User: Which surface does this minibinder cover on its target, bacterial 6,7-dimethyl-8-ribityllumazine synthase?

Target: MAKVLQGRPRGEGVRVGIACARFNEFITKELLRGCVDELERHGVLPEAITVAWVPGSWELPLVCERLAASEAIDAVIALGCVIRGATAHFDYVAGEAAKGVAAASARTGKPVIFGVLTTDTIEQAVERAGTKAGNKGRDAAVAALEMVDLLEDLPE

Starting binder: SEEERTRELIEEGKMRAAFFRLAVERLRALYEGSVGDKELHKFYRRALELLKEEIEYYKEFVKRELDEEDEEVKEILRKLQELIEAIKEIIS

Here is the predicted structure of the unmutated complex.
């Protein structure tokens, strides 16, 4: 019978770093609110959460890697919002942020969760920031905790 | 160059002002359409307040990085100020 490994989103004893982009703060502040609330609901202590604000999603990879490299941090969550028309470089910013966050995770061997909304409209972003389509920040929190738990069980 | 950077910032400012205008229009409609849903109404009010703060921050960025005597910069600043006042009216 196959050995099946699956993490549970347990926050007790977990230390989380969050890099949150200020660009489109009217969305990202709500992502952060949901993210922090969800972490705490799963047992992460408030003092175990570190939040770093960055100017925009372009700056997320650098801060995420620095947080993930720290021996004081078990998982990192990148929060941001890129809306078409809000910047001249929408596709480029979103793609480079995603690539850089994934690379930070691979290089550090820790979960670095991409909790960045990339949408065509403001309504789409609002819907996924705590109204009718959930909150991507909450989803990112659950994913981070699940990955921490999974990695503890993976063979080295 | 410094001149090329300045031109890029002015063009970005025009795009940002247009985006902020769209955001104010969309959030106004959502806010006014949510009067029957207390929690949703509070959400949109908070979003408008944050958008106003973001516009204020960007306006100060423009004043720091660009020449306020430039006619295109004056127009950007005028548009940003109008949006700040519009939000104040919406949530007053």
């Amino acid at each position: 019978m196959a050995k099946v490994l699956q993490g549970r989103p347990r926050g007790e004893g977990v230390r989380v770093g969050i890099a949150c982009a200020r660009f489109n703060e009217f969305i990202t502040k709500e992502l952060l609110r949901g993210c922090v609330d969800e972490l705490e609901r799963h047992g992460v202590l408030p003092e175990a959460i570190t939040v770093a604000w960055v100017p925009g999603s372009w700056e997320l990879p650098l801060v995420c890697e620095r947080l993930a490299a720290s021996e004081a941090i078990d998982a990192v969550i990148a929060l941001g919002c890129v809306i078409r028309g809000a910047t001249a470089h929408f596709d480029y910013v979103a793609g480079e942020a995603a690539k850089g966050v994934a690379a930070a995770s691979a290089r550090t061997g820790k979960p670095v969760i991409f909790g960045v909304l990339t949408t065509d409209t403001i309504e789409q972003a609002v819907e996924r920031a705590g109204t009718k389509a959930g909150n991507k920040g909450r989803d990112a929190a659950v994913a981070a905790l699940e990955m921490v738990d999974l990695l503890e069980d993976l063979p080295e | 160059s410094e001149e090329e950077r300045t031109r890029e910032l002015i063009e970005e400012g025009k795009m940002r002002a247009a985006f902020f205008r769209l955001a104010v229009e969309r959030l106004r409609a959502l806010y006014e359409g949510s009067v029957g849903d207390k929690e949703l109404h509070k959400f949109y009010r908070r979003a408008l307040e944050l958008l106003k703060e973001e516009i204020e921050y960007y306006k100060e960025f423009v004043k720091r990085e660009l020449d306020e005597e430039d006619e295109e910069v004056k127009e950007i600043l005028r548009k940003l100020q109008e949006l700040i006042e519009a939000i104040k009216e919406i949530i007053s």

Expert: Two binder helices lie across a hydrophobic patch formed by the target's F26, I83, I122 and V126. Around it are the target's loops at N24, A86 and T131, and its charged K29, E30, R33 and E123. All structures and binding effects here come from computational prediction, not from experiment. Each round is compared with the reference, the best design so far.

User: The first round makes two replacements in the binder's second helix: L to E at position 40 and R to L at position 46. L40 rests on the target's T131, while R46 forms a salt bridge with the target's E30 and lies against its R33. Would the pair tighten or loosen the grip?

Expert: Loosen it greatly, by prediction. E40 only grazes the target's K132, L46 meets E30 without a salt bridge, and binder Y44 picks up T131. Losing either the leucine's packing or the charge pair could be responsible.

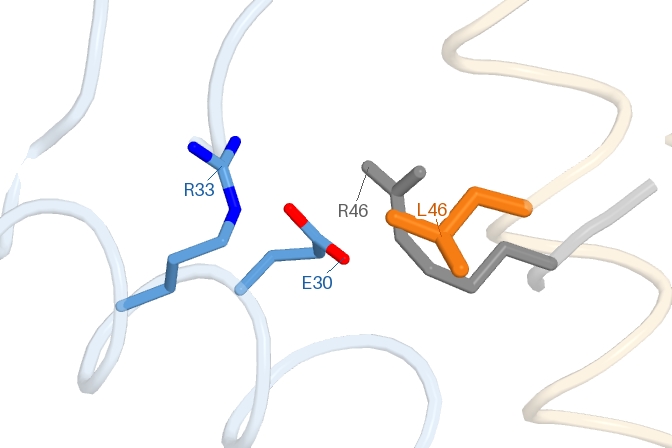
R to L at position 46, with the old side chain gray, the new one orange and the target's E30 and R33 blue. Dashes in these pictures mark polar contacts in a single prediction; the text goes by what most predictions agree on, which may be fewer bonds.

User: F19, on the binder's first helix, sits against the target's I83, A86 and I122. Categorise F to L at position 19: affinity-enhancing, affinity-reducing or affinity-neutral.

Expert: Affinity-reducing, with a large predicted drop. The variant cannot be placed reliably on the target. Leucine is also hydrophobic, so the ring's shape probably matters.

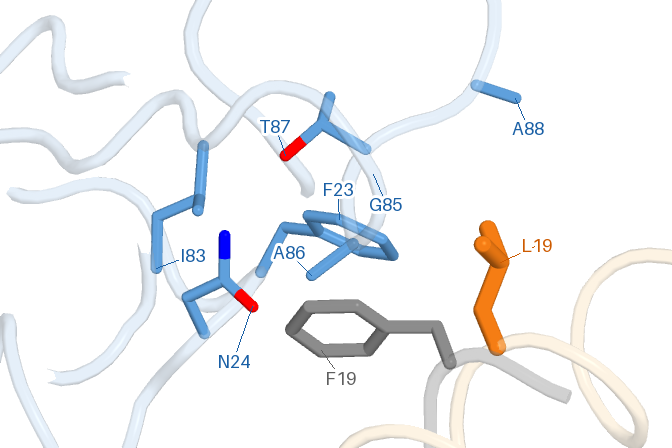
F to L at position 19, near the target's I83, A86 and T87.

User: Binder F43 touches the target's E30, V126 and A129 to T131, and binder E54 hydrogen-bonds to the target's backbone at N24 and E25. Does F to R at position 43, with E to L at position 54, leave binding unchanged?

Expert: No, predicted binding goes down sharply, with no dependable pose. An aromatic ring and a hydrogen-bond acceptor vanish together, so neither can be singled out.

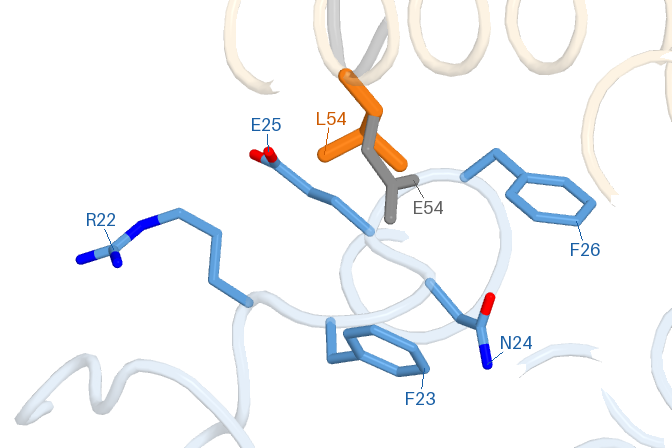
E to L at position 54, overlaid on the earlier pose beside the target's N24, E25 and F26.

User: Binder R26 forms a salt bridge with the target's E123, while the binder's terminal S92 has no lasting contact. How would binding shift with R to K at position 26 and S to P at position 92?

Expert: It would probably strengthen, and both replacements enter the reference. K26 keeps the salt bridge, P92 makes no steady contact, and binder F43 loses the target's V126. These contacts don't explain the gain or reveal which replacement supplies it.

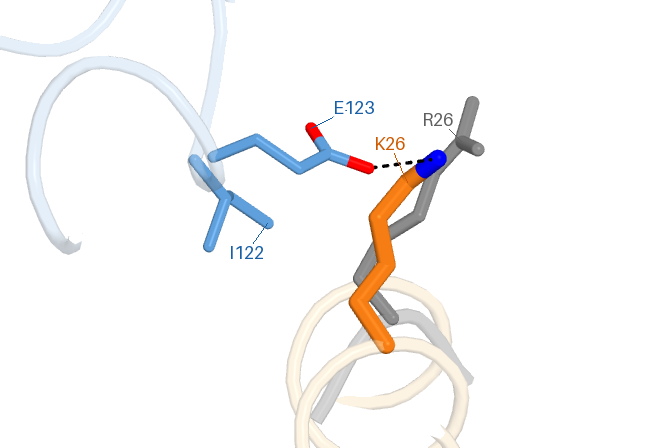
R to K at position 26, beside the target's I122 and E123.

User: Binder R16 leans on the target's F23 and hydrogen-bonds to its A86 backbone. Would R to F at position 16 tighten or loosen the grip?

Expert: Loosen it, and the predicted loss is large. F16 still meets F23 but has no side-chain donor for A86, which suggests that arginine's polar tip matters.

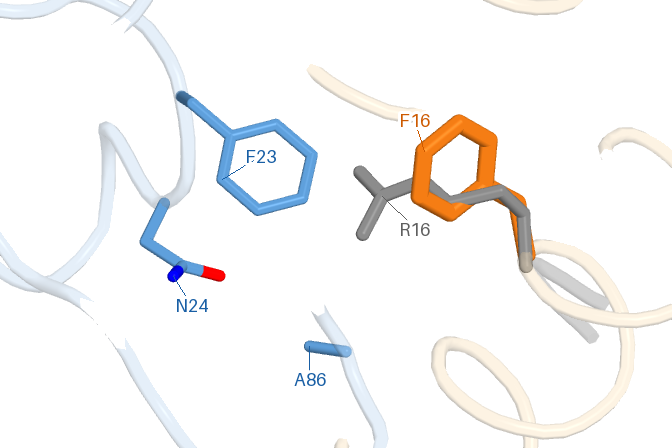
R to F at position 16, with the target's F23, N24 and A86.

User: Binder R46 pairs with the target's E30 and lies against its R33. How would you categorise R to K at position 46?

Expert: Affinity-reducing, in the prediction. K46 hardly reaches E30, and the salt bridge disappears. Positive charge alone seems insufficient when the shorter side chain fails to engage a partner.

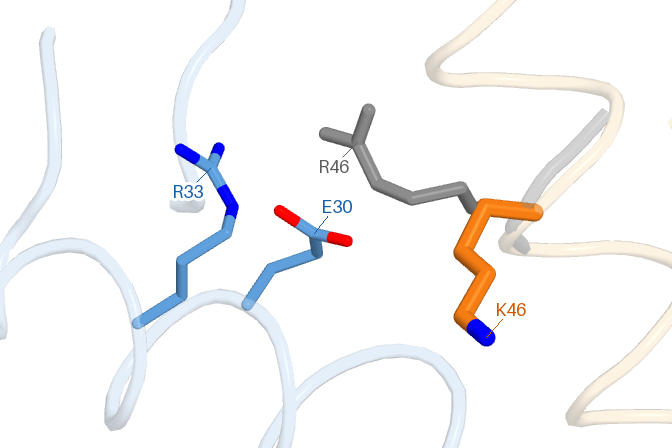
R to K at position 46, near the target's E30 and R33.

User: In the reference, binder F19 contacts the target's F26, I83, A86 and I122. Does F to A at position 19 leave binding unchanged?

Expert: No, computed binding falls steeply, and no trustworthy pose emerges. A methyl group presumably leaves most of the ring's space empty.

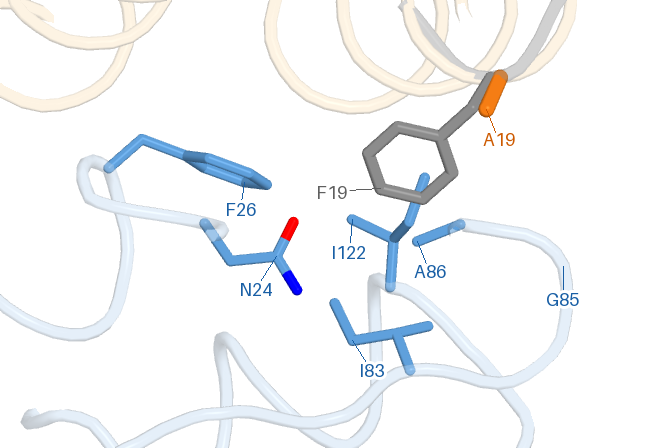
F to A at position 19, overlaid on the earlier pose among the target's F26, I83, A86 and I122.

User: How would binding shift with F to W at position 19, in that same hydrophobic site, plus E to R at position 54, where glutamate bonds to the target's N24 and E25 backbone?

Expert: It would likely weaken a great deal. The binder's placement becomes uncertain. Tryptophan may be too bulky, and arginine cannot accept hydrogen bonds as glutamate does, but their effects aren't separable here.

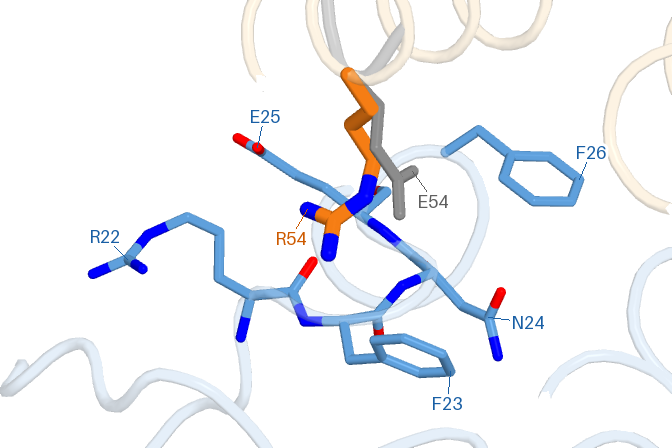
E to R at position 54, overlaid on the earlier pose by the target's N24, E25 and F26.

User: Binder L30 skims the target's V126, and binder F43 covers the target's E30 and A129 to T131. Would L to F at position 30, with F to L at position 43, tighten or loosen the grip?

Expert: Loosen it, as modelled. F30 reaches the target's E123, but L43 retains only T131. Binder R16 gains a hydrogen bond to the target's N24, and binder R46 and L50 settle against E30. Reduced loop coverage may outweigh those gains, though F30 could also be at fault.

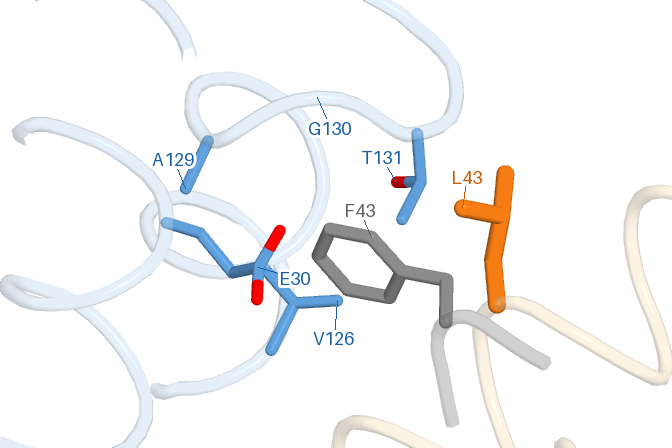
F to L at position 43, with the target's E30, A129, G130 and T131.

User: A47, on the binder's second helix, only brushes the target's F26. Which category fits A to L at position 47?

Expert: Affinity-enhancing, by prediction, so L47 joins the reference. It nestles against the target's E30 and V126, probably filling space that alanine leaves open. Binder E53 gains a salt bridge to the target's K29, and binder R46 and L50 now press on E30, while R46 stops packing against the target's R33.

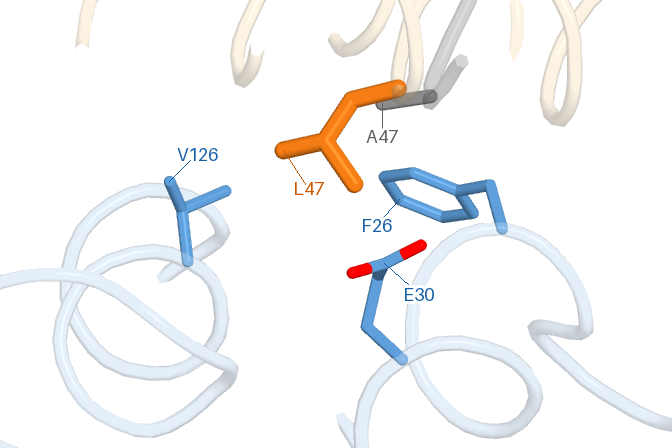
A to L at position 47, among the target's F26, E30 and V126.

User: Binder K14, on the first helix, has no persistent target contact. Does K to I at position 14 leave binding unchanged?

Expert: Yes, predicted binding is about the same, and the reference keeps K14. Isoleucine doesn't engage the target either, which likely explains the tolerance.

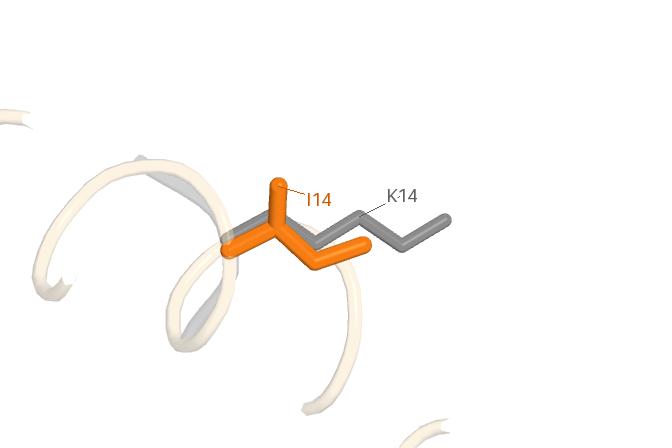
K to I at position 14, with no target residue near enough to draw.

User: Binder E54 now hydrogen-bonds to the target's backbone at N24, E25 and F26. How would binding shift with E to D at position 54?

Expert: It would likely weaken. D54 keeps only the bond to E25 and sits near that residue's negative charge. Glutamate's extra methylene apparently carries the carboxylate to the start of the target helix, where backbone NH groups are typically available.

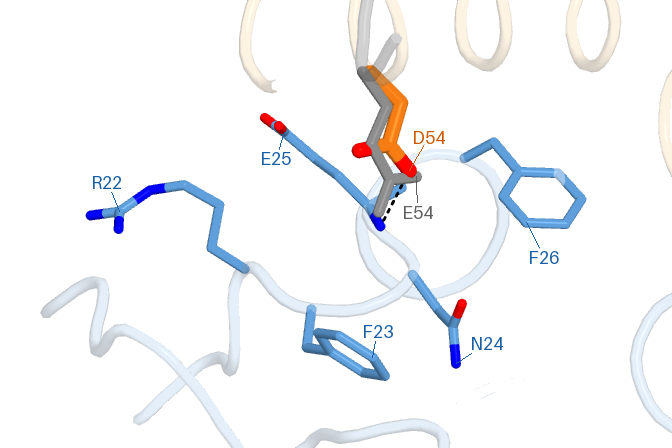
E to D at position 54, beside the target's N24, E25 and F26.

User: Binder R46 pairs with the target's E30 but sits near its positive R33. Would R to E at position 46 tighten or loosen the grip?

Expert: Neither, by prediction, so R46 stays. E46 forms a salt bridge with R33 while lying near the like-charged E30. One pairing seems to substitute for the other, whereas the earlier lysine and leucine form neither.

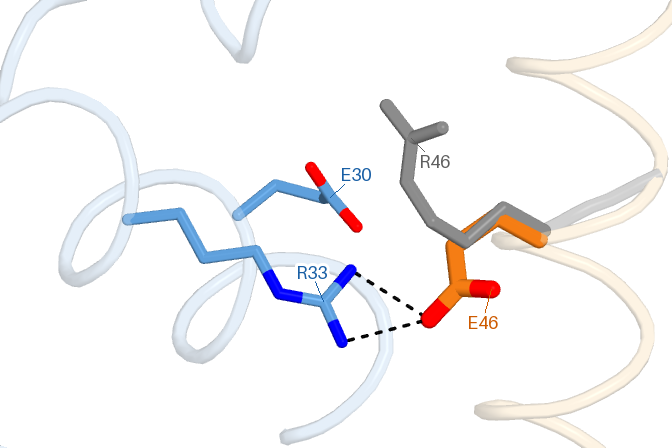
R to E at position 46, with the target's E30 and R33.

User: On the binder's first helix, M15 touches the target's T87 and L27 touches the target's F26. Categorise M to L at position 15 together with L to N at position 27.

Expert: Strongly affinity-reducing, as computed, with no reliable pose. Branched leucine may fit poorly by T87, or polar asparagine may be a poor partner for F26. This round cannot tell which.

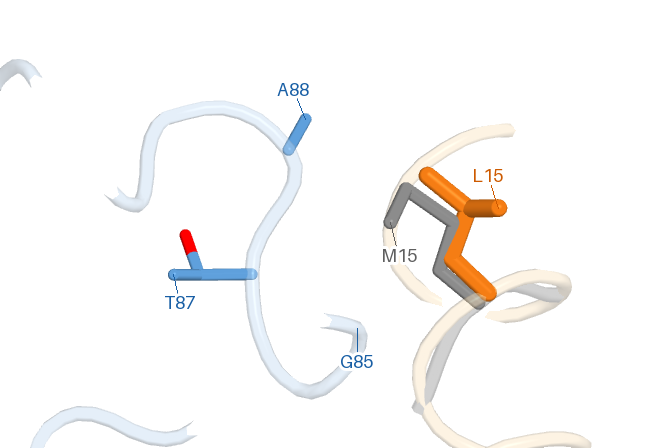
M to L at position 15, overlaid on the earlier pose near the target's G85, T87 and A88.

User: Does E to S at position 54, replacing the glutamate that holds the target's backbone from N24 to F26, leave binding unchanged?

Expert: No, binding is expected to go down. S54 makes only glancing contact with the target's E25 and F26, and the hydrogen bonds are gone. Like aspartate, serine is probably too short.

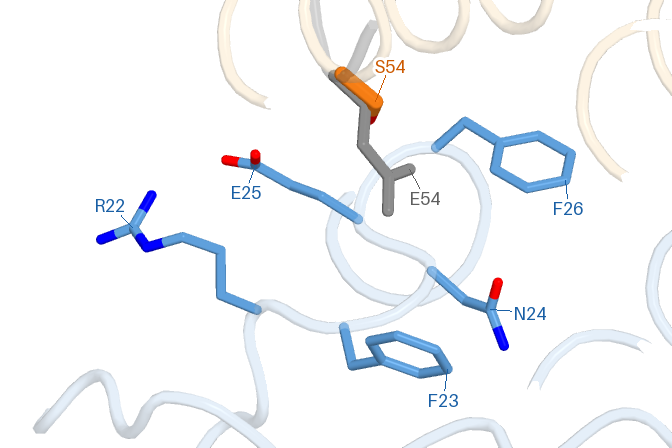
E to S at position 54, near the target's N24, E25 and F26.

User: L50, on the binder's second helix, rests against the target's F26, K29 and E30. How would binding shift with L to Q at position 50?

Expert: It would probably strengthen, and Q50 is carried into the reference. Glutamine still lies against F26 and K29, and adds hydrogen bonds to E30 and the F26 backbone. This partly polar site seems to reward a side chain that can both pack and bond.

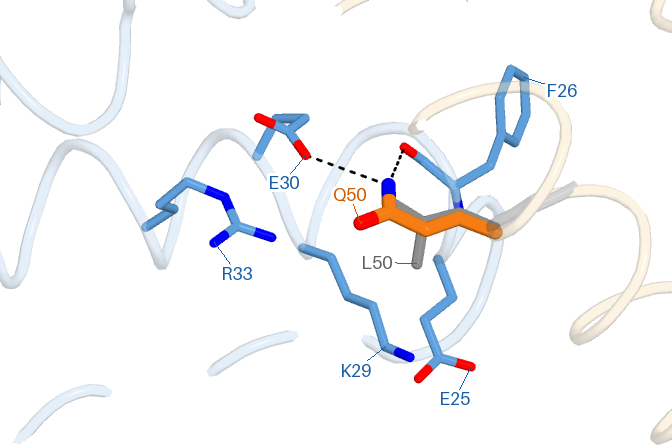
L to Q at position 50, among the target's F26, K29 and E30.

User: Binder F19 contacts the target's F26, I83, A86 and I122, and binder Y57 leans on the target's R22. Would F to V at position 19, with Y to I at position 57, tighten or loosen the grip?

Expert: Loosen it, the prediction says. V19 keeps only A86, I57 has no stable contact, and binder M15 loses the target's T87. Lost packing at either site is a plausible cause. The contacts don't explain why the drop is milder than with leucine or alanine at position 19.

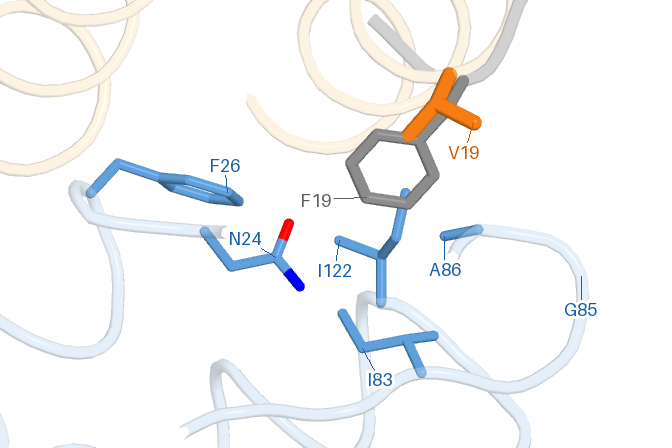
F to V at position 19, with the target's F26, I83, A86 and I122.

User: Binder L40 rests on the target's T131. Categorise L to M at position 40.

Expert: Affinity-neutral, as modelled, so L40 remains. M40 also sits on T131, and binder F43 regains the target's V126 without evident benefit. Either hydrophobic side chain appears adequate.

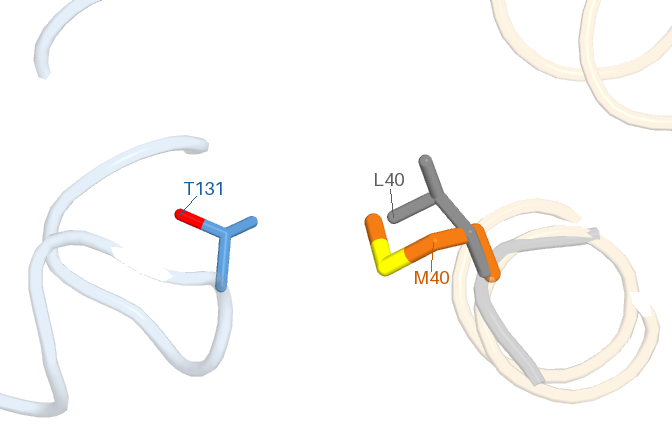
L to M at position 40, beside the target's T131.

User: Which design comes out best overall?

Expert: This one: SEEERTRELIEEGKMRAAFFRLAVEKLRALYEGSVGDKELHKFYRRLLEQLKEEIEYYKEFVKRELDEEDEEVKEILRKLQELIEAIKEIIP

It carries R to K at position 26, A to L at position 47, L to Q at position 50 and S to P at position 92. Its predicted binding is far better than the starting design's, and its interface is modelled with confidence.

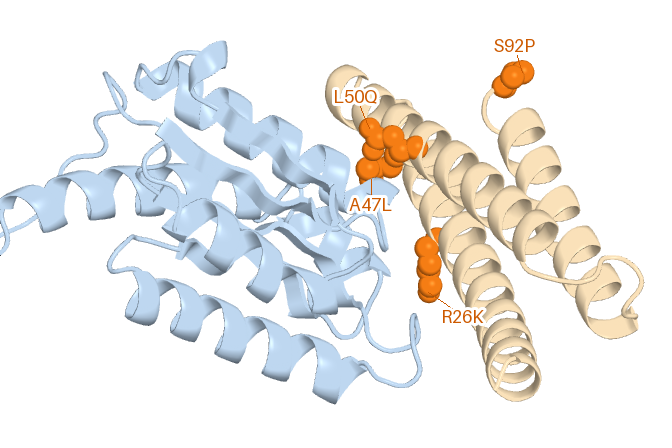
The final complex, with the target pale blue, the binder pale orange and side chains that differ from the start as orange spheres.

User: What does this target want from a binder?

Expert: The predictions favor close hydrophobic packing. On the binder, that means phenylalanine at 19 against the target's F26, I83, A86 and I122, leucine at 47 against its E30 and V126, and leucine or methionine at 40. Binder M15, L27, F43 and Y57 look worth keeping, though the evidence comes only from paired replacements.

Around that core, they favor polar binder side chains with reach: glutamate at 54 for the target's backbone from N24 to F26, glutamine at 50 for its F26 and E30, and arginine at 16 beside its F23. Binder K26 pairs with the target's E123, and position 46 accepts arginine or glutamate, each finding a salt bridge.

They disfavor replacing binder F19, shortening E54, or putting phenylalanine at 16 or lysine at 46. Even a conservative replacement can cost predicted affinity when it gives up shape or reach.